Edits to a minibinder against a DinB-like domain-containing protein from Bacilli

Target sequence: MEHNLKVREELLQVIEGLTDEQINEVVEDGKWTIAQVLEHLYLTEKIVVRSFSGAQHITAENPVKLRKVHLTQDRSQKVNAPKFLVPSNEYQTVEQLSEKLKKSRESLQAFMSEVSENDLNGKFLPHPFFDKLTLNQWVEFLGYHEKRHIAQIEELKMALGR

Starting binder sequence: DFEDMTKEELLEMLLEQFEEYLKQFKKQKEELLEYAKENGMSEEEVKEALAKLRSDNFIVFMLFLGWYEAIKNNDNGNGDFF

The two are predicted to dock like this:
């Protein structure tokens, strides 16, 4: 989890000093606001952690290869979010979104405190682009996914004149 | 790796993953029923264990459907929402 913690510190630093109005400002029609990106991060972490209970054991017949999970942060290819990870259009405050992000992080930390090393590295879930990831690689994915969206937030800040 | 795959190739891979996941779920169910028989689990204990197994796998099935739809409906350049 060290990378996830470092990236979250970076996220909070990148949004530091932004007002509620700034994070809800529409920069371009059809693009997410900063608030929507933050909610998407919350939804992704929350739902991914909840999926961990459905993970399956790795077997010799069903091996999991090492994957370049860090490529998640590369934004040269863009893909729609599934509907259950699409943020709402509602106005949300910095405080509301910070609380959501805290709650999803607490669920990840609770999972990490309870999971065995054998399950963390010996169970997997399917991934739409990496084929299969161990639960440990899924936690790494969440870190790189957050870093990908920090870059998106930085672009939105530039467009706002920040 | 996945950077060079077409939409159709990604969808085919995702369907293969789903089929494999479903096969393993069926195997897990069979193993649970065998374990229950060997260890004398009550009818209520078996029902509850099966319900939990289904509940845990339901979230993963919902992820599969969501990813399939997102890839199928992807129109390049609409946004960075991965």
């Amino acid at each position: 989890m060290e990378h996830n913690l470092k990236v979250r510190e970076e996220l909070l630093q990148v949004i530091e000093g932004l007002t509620d109005e700034q994070i809800n400002e529409v920069v371009e029609d059809g693009k997410w606001t900063i608030a929507q990106v933050l909610e998407h991060l919350y939804l992704t972490e929350k739902i991914v952690v909840r999926s961990f209970s459905g993970a399956q054991h790795i077997t010799a017949e069903n091996p999991v290869k090492l994957r370049k999970v860090h490529l998640t942060q590369d934004r040269s290819q863009k893909v729609n979010a599934p509907k259950f990870l699409v943020p709402s259009n509602e106005y949300q405050t910095v405080e509301q979104l910070s609380e959501k992000l805290k709650k999803s992080r607490e669920s990840l930390q609770a999972f990490m405190s309870e999971v065995s090393e054998n399950d963390l590295n010996g169970k997997f879930l399917p991934h739409p682009f990496f084929d299969k990831l161990t639960l440990n690689q899924w936690v790494e994915f969440l870190g790189y996914h957050e870093k990908r969206h920090i870059a998106q937030i930085e672009e939105l800040k530039m467009a706002l004149g920040r | 790796d996945f950077e060079d795959m077409t939409k159709e190739e990604l969808l085919e891979m995702l369907l293969e993953q789903f089929e494999e996941y479903l096969k393993q779920f069926k195997k897990q169910k069979e193993e649970l029923l065998e374990y229950a028989k060997e260890n004398g689990m009550s009818e209520e204990e078996v029902k509850e264990a099966l319900a939990k197994l289904r509940s845990d796998n339901f979230i993963v099935f919902m992820l599969f459907l969501g990813w399939y739809e997102a890839i199928k409906n992807n129109d390049n350049g609409n946004g960075d929402f991965f």

All structures and binding outcomes described here were predicted by computation, and none was measured.

(1) With serine in place of Gly66 and isoleucine in place of Asn73, the mutant ranked lower than the starting binder, the initial reference. It could not be placed reliably on the target. In the reference, Gly66 of the second helix lay near target Pro82 and Phe84, and the Asn73 backbone hydrogen-bonded to target Asn80. Crowding at position 66 was one possible cause.

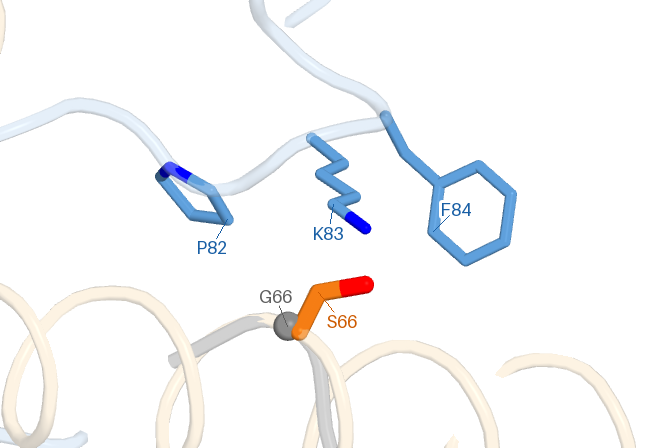
Serine in place of Gly66 near target Pro82 and Phe84, with the old side chain gray, the new one orange and target residues blue. In every panel, a dashed line is a polar contact in that particular model; the discussion ignores those that don't recur across predictions.

(2) Histidine in place of Phe2, asparagine in place of Asp56, glutamine in place of Asn57 and glutamate in place of Asp80 left predicted affinity essentially unchanged. His2 and Asn56 added hydrogen bonds to target Arg67 and Arg50, respectively. In the C-terminal tail, Glu80 paired with target Arg75 and Lys78 instead of Arg75 and Arg148, but approached the like-charged target Glu155. Gains and losses may have cancelled, and the reference stood.

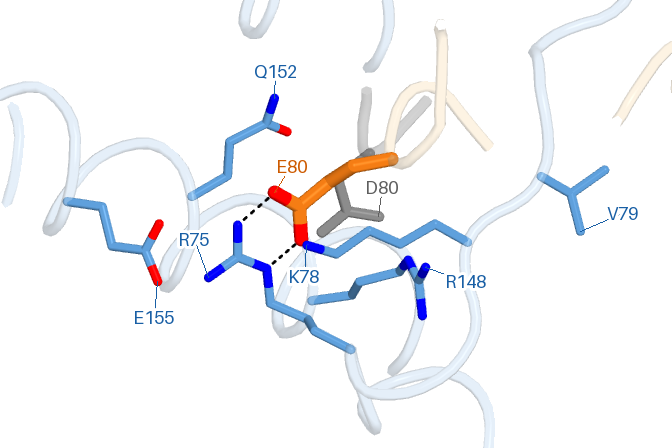
Glutamate in place of Asp80, with target Arg75, Lys78, Arg148 and Glu155.

(3) Glutamate in place of Leu63 was predicted to bind more tightly. This second-helix residue kept its contact with target Phe84, reached Ile47 and hydrogen-bonded to Ser51, while binder Trp67 gained contacts with target Phe84 and Phe129. A longer side chain, unbranched until its tip, apparently suited this partly hydrophobic, partly polar site. The mutant became the reference.

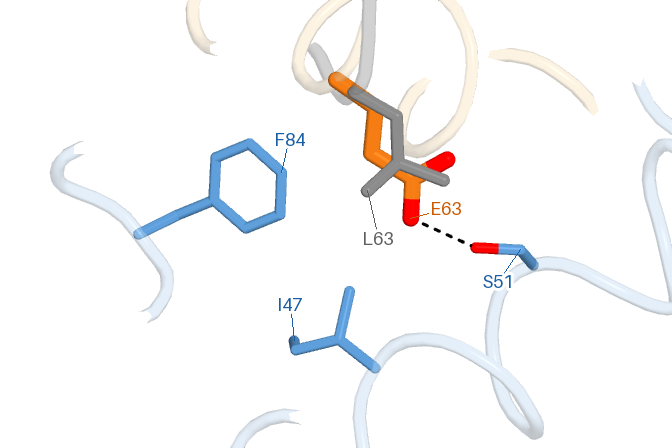
Glutamate in place of Leu63, with target Ile47, Ser51 and Phe84.

(4) Isoleucine in place of Gln17, valine in place of Ile59, alanine in place of Glu63 and histidine in place of Phe82 were together predicted to be severely damaging. No reliable complex emerged, and the edits were dropped. Isoleucine could not reproduce the hydrogen bonds from Gln17 to target His127 and Asp131, nor alanine the bond to target Ser51. Either loss may have mattered, as may the smaller side chains at 59 and 82.

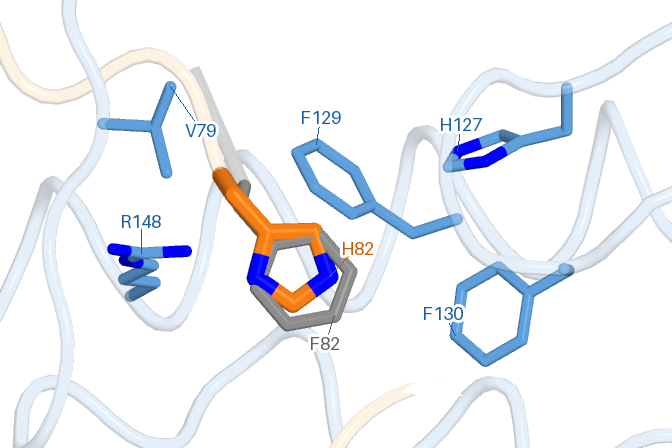
Histidine in place of Phe82, with target His127, Phe129, Phe130 and Arg148.

(5) A mutant with valine in place of Phe2, leucine in place of Asn74, threonine in place of Asn76 and tyrosine in place of Phe82 ranked far lower and was discarded. Its binding mode was uncertain. Both replaced phenylalanines had rested against target Phe129 and Phe130, whereas the asparagines had made only marginal contact. Disturbed aromatic packing was a plausible but untested explanation.

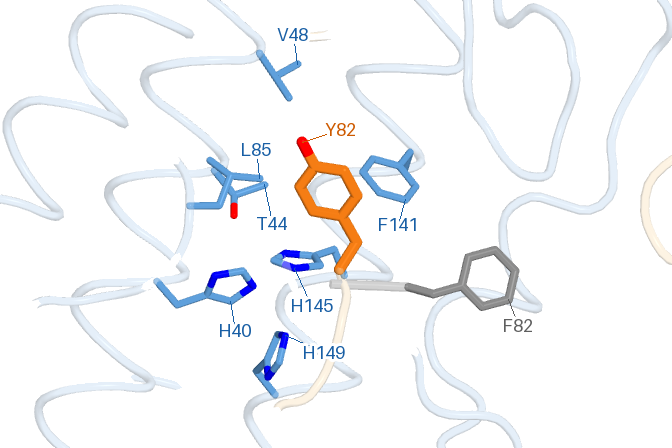
Tyrosine in place of Phe82, with target His40, Leu85, Phe141 and His145.

(6) Asparagine in place of Asp80 and aspartate in place of Phe81 were expected to enhance affinity, and both were carried forward. The tail rearranged: Asp81 took over the salt bridge to target Arg148, and binder Asn80 hydrogen-bonded to target Trp32. Binder Phe82 moved into the pocket that Phe81 had filled, beside target Leu85 and Phe141. Shifting the acidic and aromatic pair by one residue seemed to preserve both roles while adding new bonds.

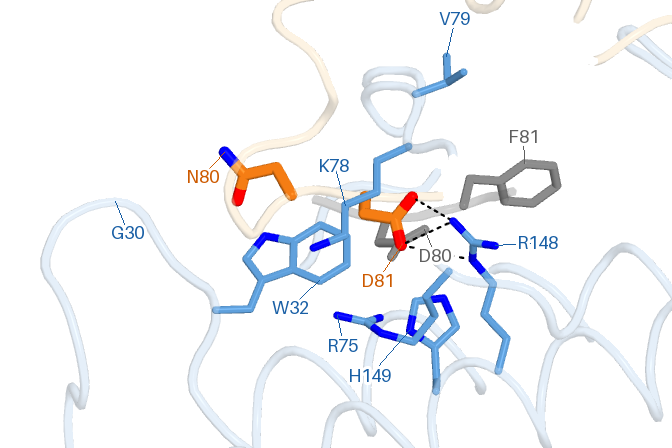
Asparagine in place of Asp80 and aspartate in place of Phe81 near target Trp32 and Arg148, with the old binder superimposed on the new pose.

(7) Glutamine in place of Met13 and leucine in place of Gly79 were predicted to weaken binding and were not kept. In the first helix, Gln13 touched target Asp131 rather than Phe129, giving up a hydrophobic contact. Leu79 leaned on target Lys31 but lacked the glycine's backbone bond to Trp32, and three hydrogen bonds to target Asn80 disappeared. A nonpolar side chain may have fitted poorly in this lysine-rich area.

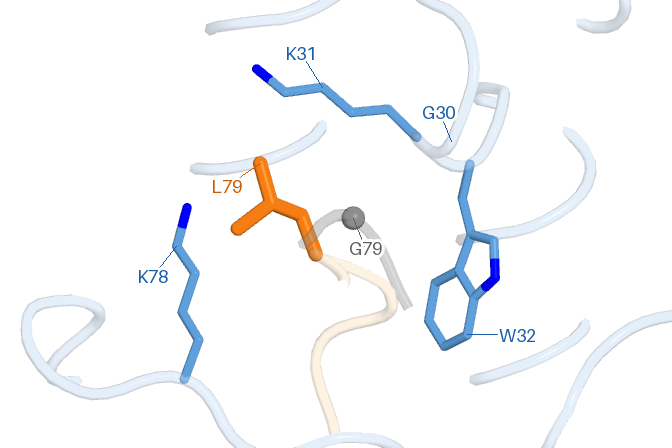
Leucine in place of Gly79, with target Lys31, Trp32 and Lys78.

(8) Histidine in place of Phe2, alanine in place of Leu10, asparagine in place of Asp81 and leucine in place of Phe82 ranked below the reference, which was retained. Ala10 no longer reached target Phe129, and the neutral Asn81 lost the salt bridge to target Arg148. Leu82 made backbone hydrogen bonds but none of the phenylalanine's packing. Any of these losses could have contributed.

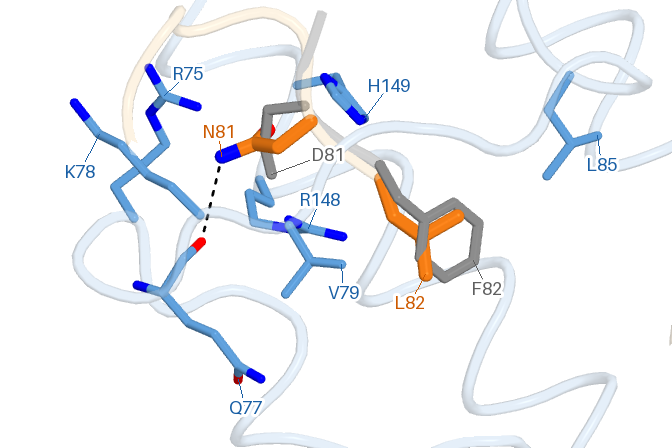
Leucine in place of Phe82 and asparagine in place of Asp81, with target Gln77, Leu85 and Arg148.

(9) With glutamine in place of Glu20 and aspartate in place of Glu63, binding was predicted to be much weaker, and neither edit was adopted. Position 20 made little contact in either form. Asp63 still bonded to target Ser51 and touched Phe84 but fell short of Ile47, and binder Trp67 lost contact with target Phe84. This suggested that charge and hydrogen bonding could not substitute for length at 63, although the edits were not separated.

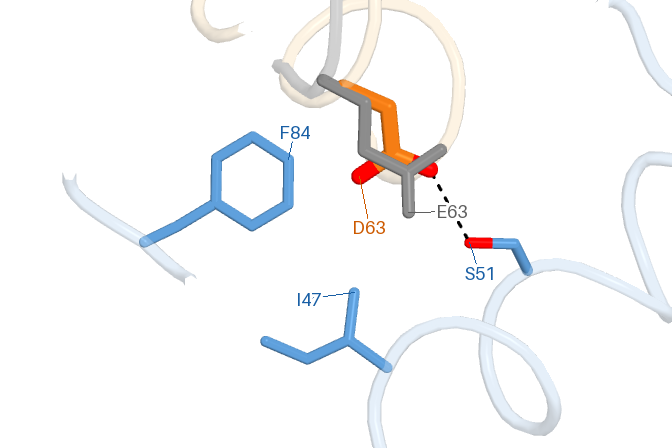
Aspartate in place of Glu63, with target Ile47, Ser51 and Phe84.

(10) Methionine in place of Tyr21 and valine in place of Gly66 were expected to reduce affinity sharply. The mutant had no dependable binding mode and was set aside. Methionine lacked the hydroxyl with which Tyr21 had bonded to the backbone of target Gly54. Valine, like serine earlier, added bulk facing target Pro82 and Phe84, so crowding was again possible.

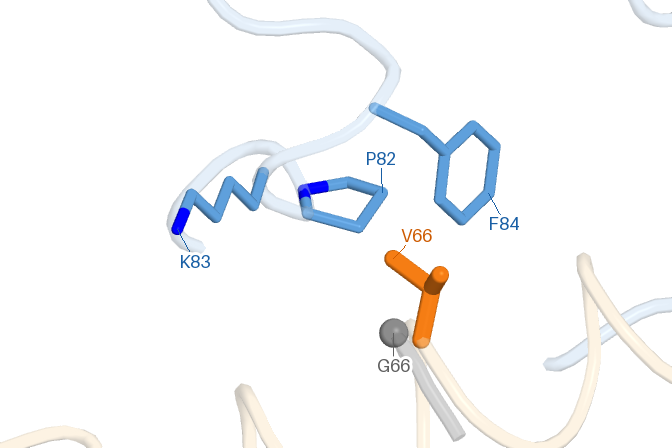
Valine in place of Gly66 near target Pro82 and Phe84, with the mutant superimposed on the earlier design's pose.

(11) The mutant carrying glycine in place of Asn76 and isoleucine in place of Phe82 ranked lower, leaving the reference unchanged. Position 76 was peripheral before and after. Ile82 kept contact with target Ala81 and Phe129 but not Leu85, Phe141 or His145, and a hydrogen bond from binder Asn80 to target Trp32 was lost. The short, branched side chain probably underfilled the pocket.

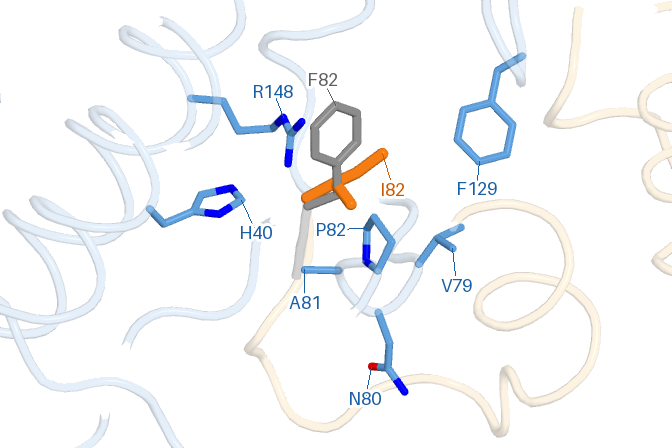
Isoleucine in place of Phe82, with target His40, Val79, Ala81 and Phe129.

(12) Arginine in place of Glu3 and aspartate in place of Gly79 were predicted to be advantageous, giving a new reference. Near the N-terminus, Arg3 formed a salt bridge with target Asp74 and touched Leu71 and Gln77. Asp79 paired with target Lys31 and Lys78, though it lay close to Glu155. Better charge matching at both ends of the binder was the likely reason, but the share of each edit was unknown.

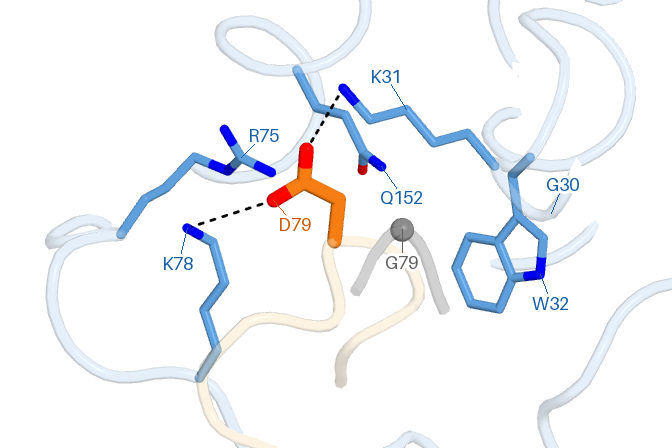
Aspartate in place of Gly79, with target Lys31, Lys78 and Gln152.

(13) Methionine in place of Leu10, aspartate in place of Glu20, aspartate in place of Asn74 and proline in place of Phe82 lowered predicted affinity and were rejected. Met10 preserved the contact with target Phe129, but Asp20 lost touch with target Asn62, and binder Asp74 lacked the bond to the backbone of target Lys78. The proline lay along target Val79 to Ala81, away from Leu85 and Phe141. The vacated pocket may have been the main cost.

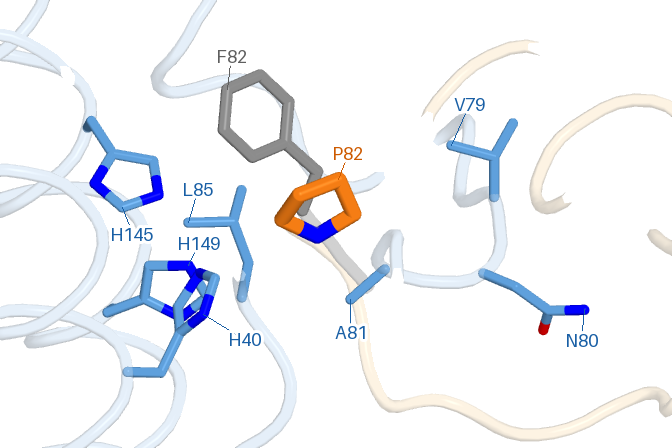
Proline in place of Phe82, with target Val79, Asn80, Ala81 and Leu85.

(14) Isoleucine in place of Phe64 and methionine in place of Phe82 were predicted to be tolerated, with no clear gain, so the reference stayed. Ile64 covered target Pro126 as phenylalanine had. Met82 retained contact with target Phe129 and Phe141, suggesting that a long, flexible side chain could reach deeper than leucine, isoleucine or proline had.

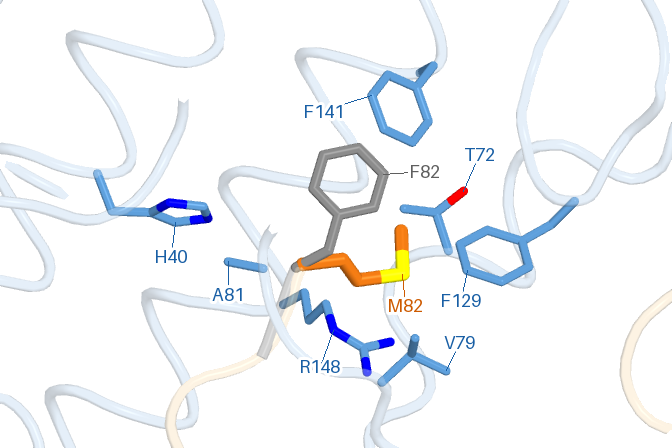
Methionine in place of Phe82, with target Phe129, Phe141 and Arg148.

(15) Methionine in place of Glu63 ranked level with the reference and was not carried forward. It gave up the hydrogen bond to target Ser51 but lay against Phe84 and Ile47, the latter no longer touched by the reference's glutamate. Negative charge therefore appeared dispensable. Alongside the leucine, alanine and aspartate mutants, this pointed to reach as the important property.

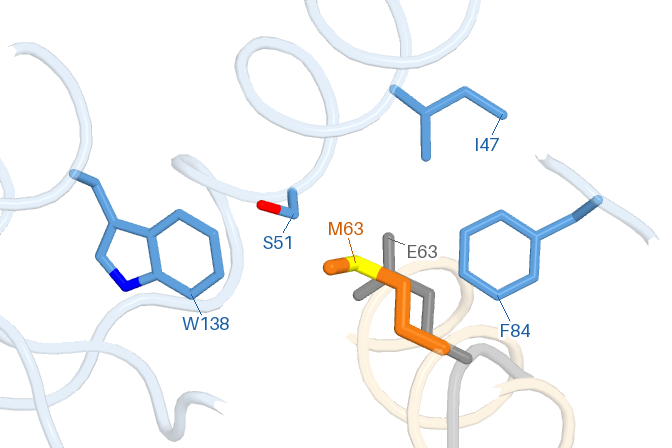
Methionine in place of Glu63, with target Ile47, Ser51 and Phe84.

(16) With tryptophan in place of Asn80 and isoleucine in place of Asp81, the mutant was predicted to bind more weakly and was dropped. Trp80 only grazed the target, forfeiting the asparagine's hydrogen bonds to target Gly30, Trp32 and Ala81. Ile81 touched target Arg148 but could not form a salt bridge. Hydrophobic bulk seemed a poor exchange for these polar interactions.

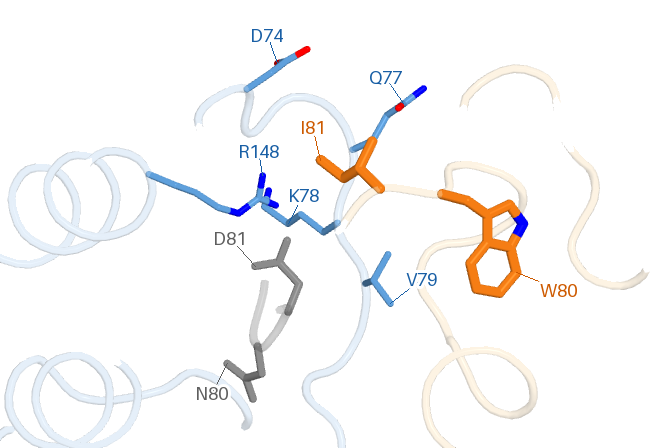
Isoleucine in place of Asp81 and tryptophan in place of Asn80 near target Lys78 and Arg148, with the old binder superimposed on the new pose.

(17) Tyrosine in place of Ala70 and tyrosine in place of Asn74 ranked far below the reference and were not retained. No trustworthy complex was obtained. Ala70 had fitted against target Asn80 and Pro82, and Asn74 had bonded to the backbone of target Lys78 and Asn80. There may have been too little room for large rings along this target loop.

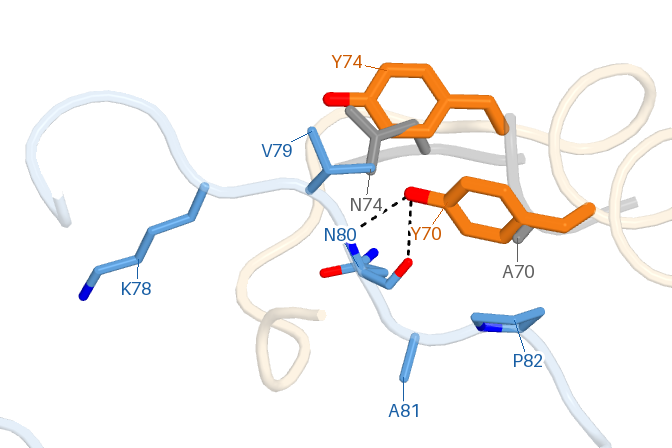
Tyrosines in place of Ala70 and Asn74, with target Lys78, Val79, Asn80 and Pro82.

(18) Proline in place of Phe2, arginine in place of Glu16, glutamate in place of Gln28 and threonine in place of Asn74 were expected to enhance affinity, and all were kept. Arg16 formed a salt bridge to target Asp131 where glutamate had made no lasting contact, and binder Glu20 paired with target Lys132. Pro2 maintained contact with target Phe129 and Phe130, Thr74 still touched target Val79 and bonded to Asn80, and Glu28 remained peripheral. The new charge pairs offered a plausible explanation, though no edit was isolated.

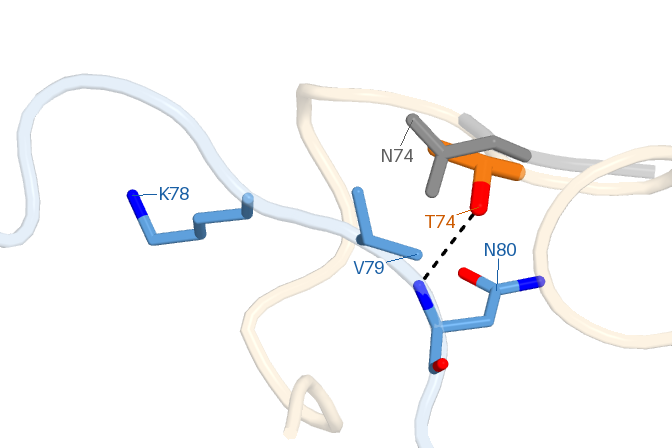
Threonine in place of Asn74, with target Lys78, Val79 and Asn80.

The best design combined the edits of mutants 3, 6, 12 and 18. It ranked far higher than the starting binder, and its interface was predicted with confidence.

Final binder sequence: DPRDMTKEELLEMLLRQFEEYLKQFKKEKEELLEYAKENGMSEEEVKEALAKLRSDNFIVFMEFLGWYEAIKNTDNGNDNDF

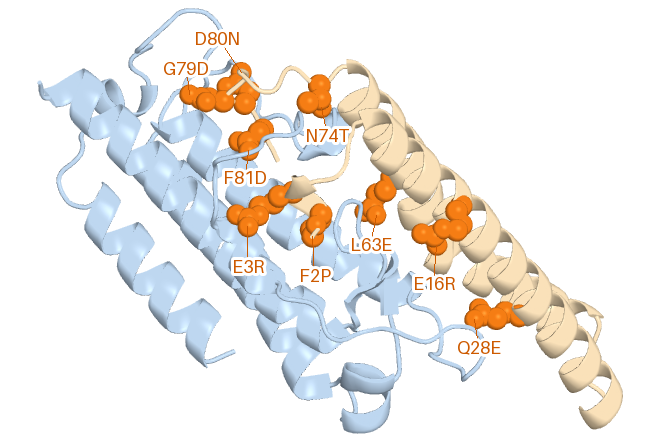
The whole final complex, with the target pale blue, the binder pale orange and side chains that differ from the start as orange spheres.

Overall, the predictions favored a hydrophobic center bordered by matched charges, although most positions were changed only in combination. Nonpolar binder residues 2, 10 and 13 covered target Phe129, while 59, 60, 64 and Trp67 lay over target Ile47, Phe84, Leu125, Pro126 and Pro128. Gln17 and Tyr21 bonded to the target backbone. Position 63 did best with a long glutamate or methionine, and position 82 with phenylalanine or methionine reaching target Phe141.

At the edges, the favored designs had arginines at 3 and 16 facing target Asp74 and Asp131, aspartates at 79 and 81 facing target Lys31, Lys78 and Arg148, and asparagine at 80 beside target Trp32. The predictions argued against added bulk at 66 and 70, large hydrophobic residues at 74, nonpolar replacements at 79 to 81, shorter side chains at 63, and residues at 82 other than phenylalanine or methionine among those tried.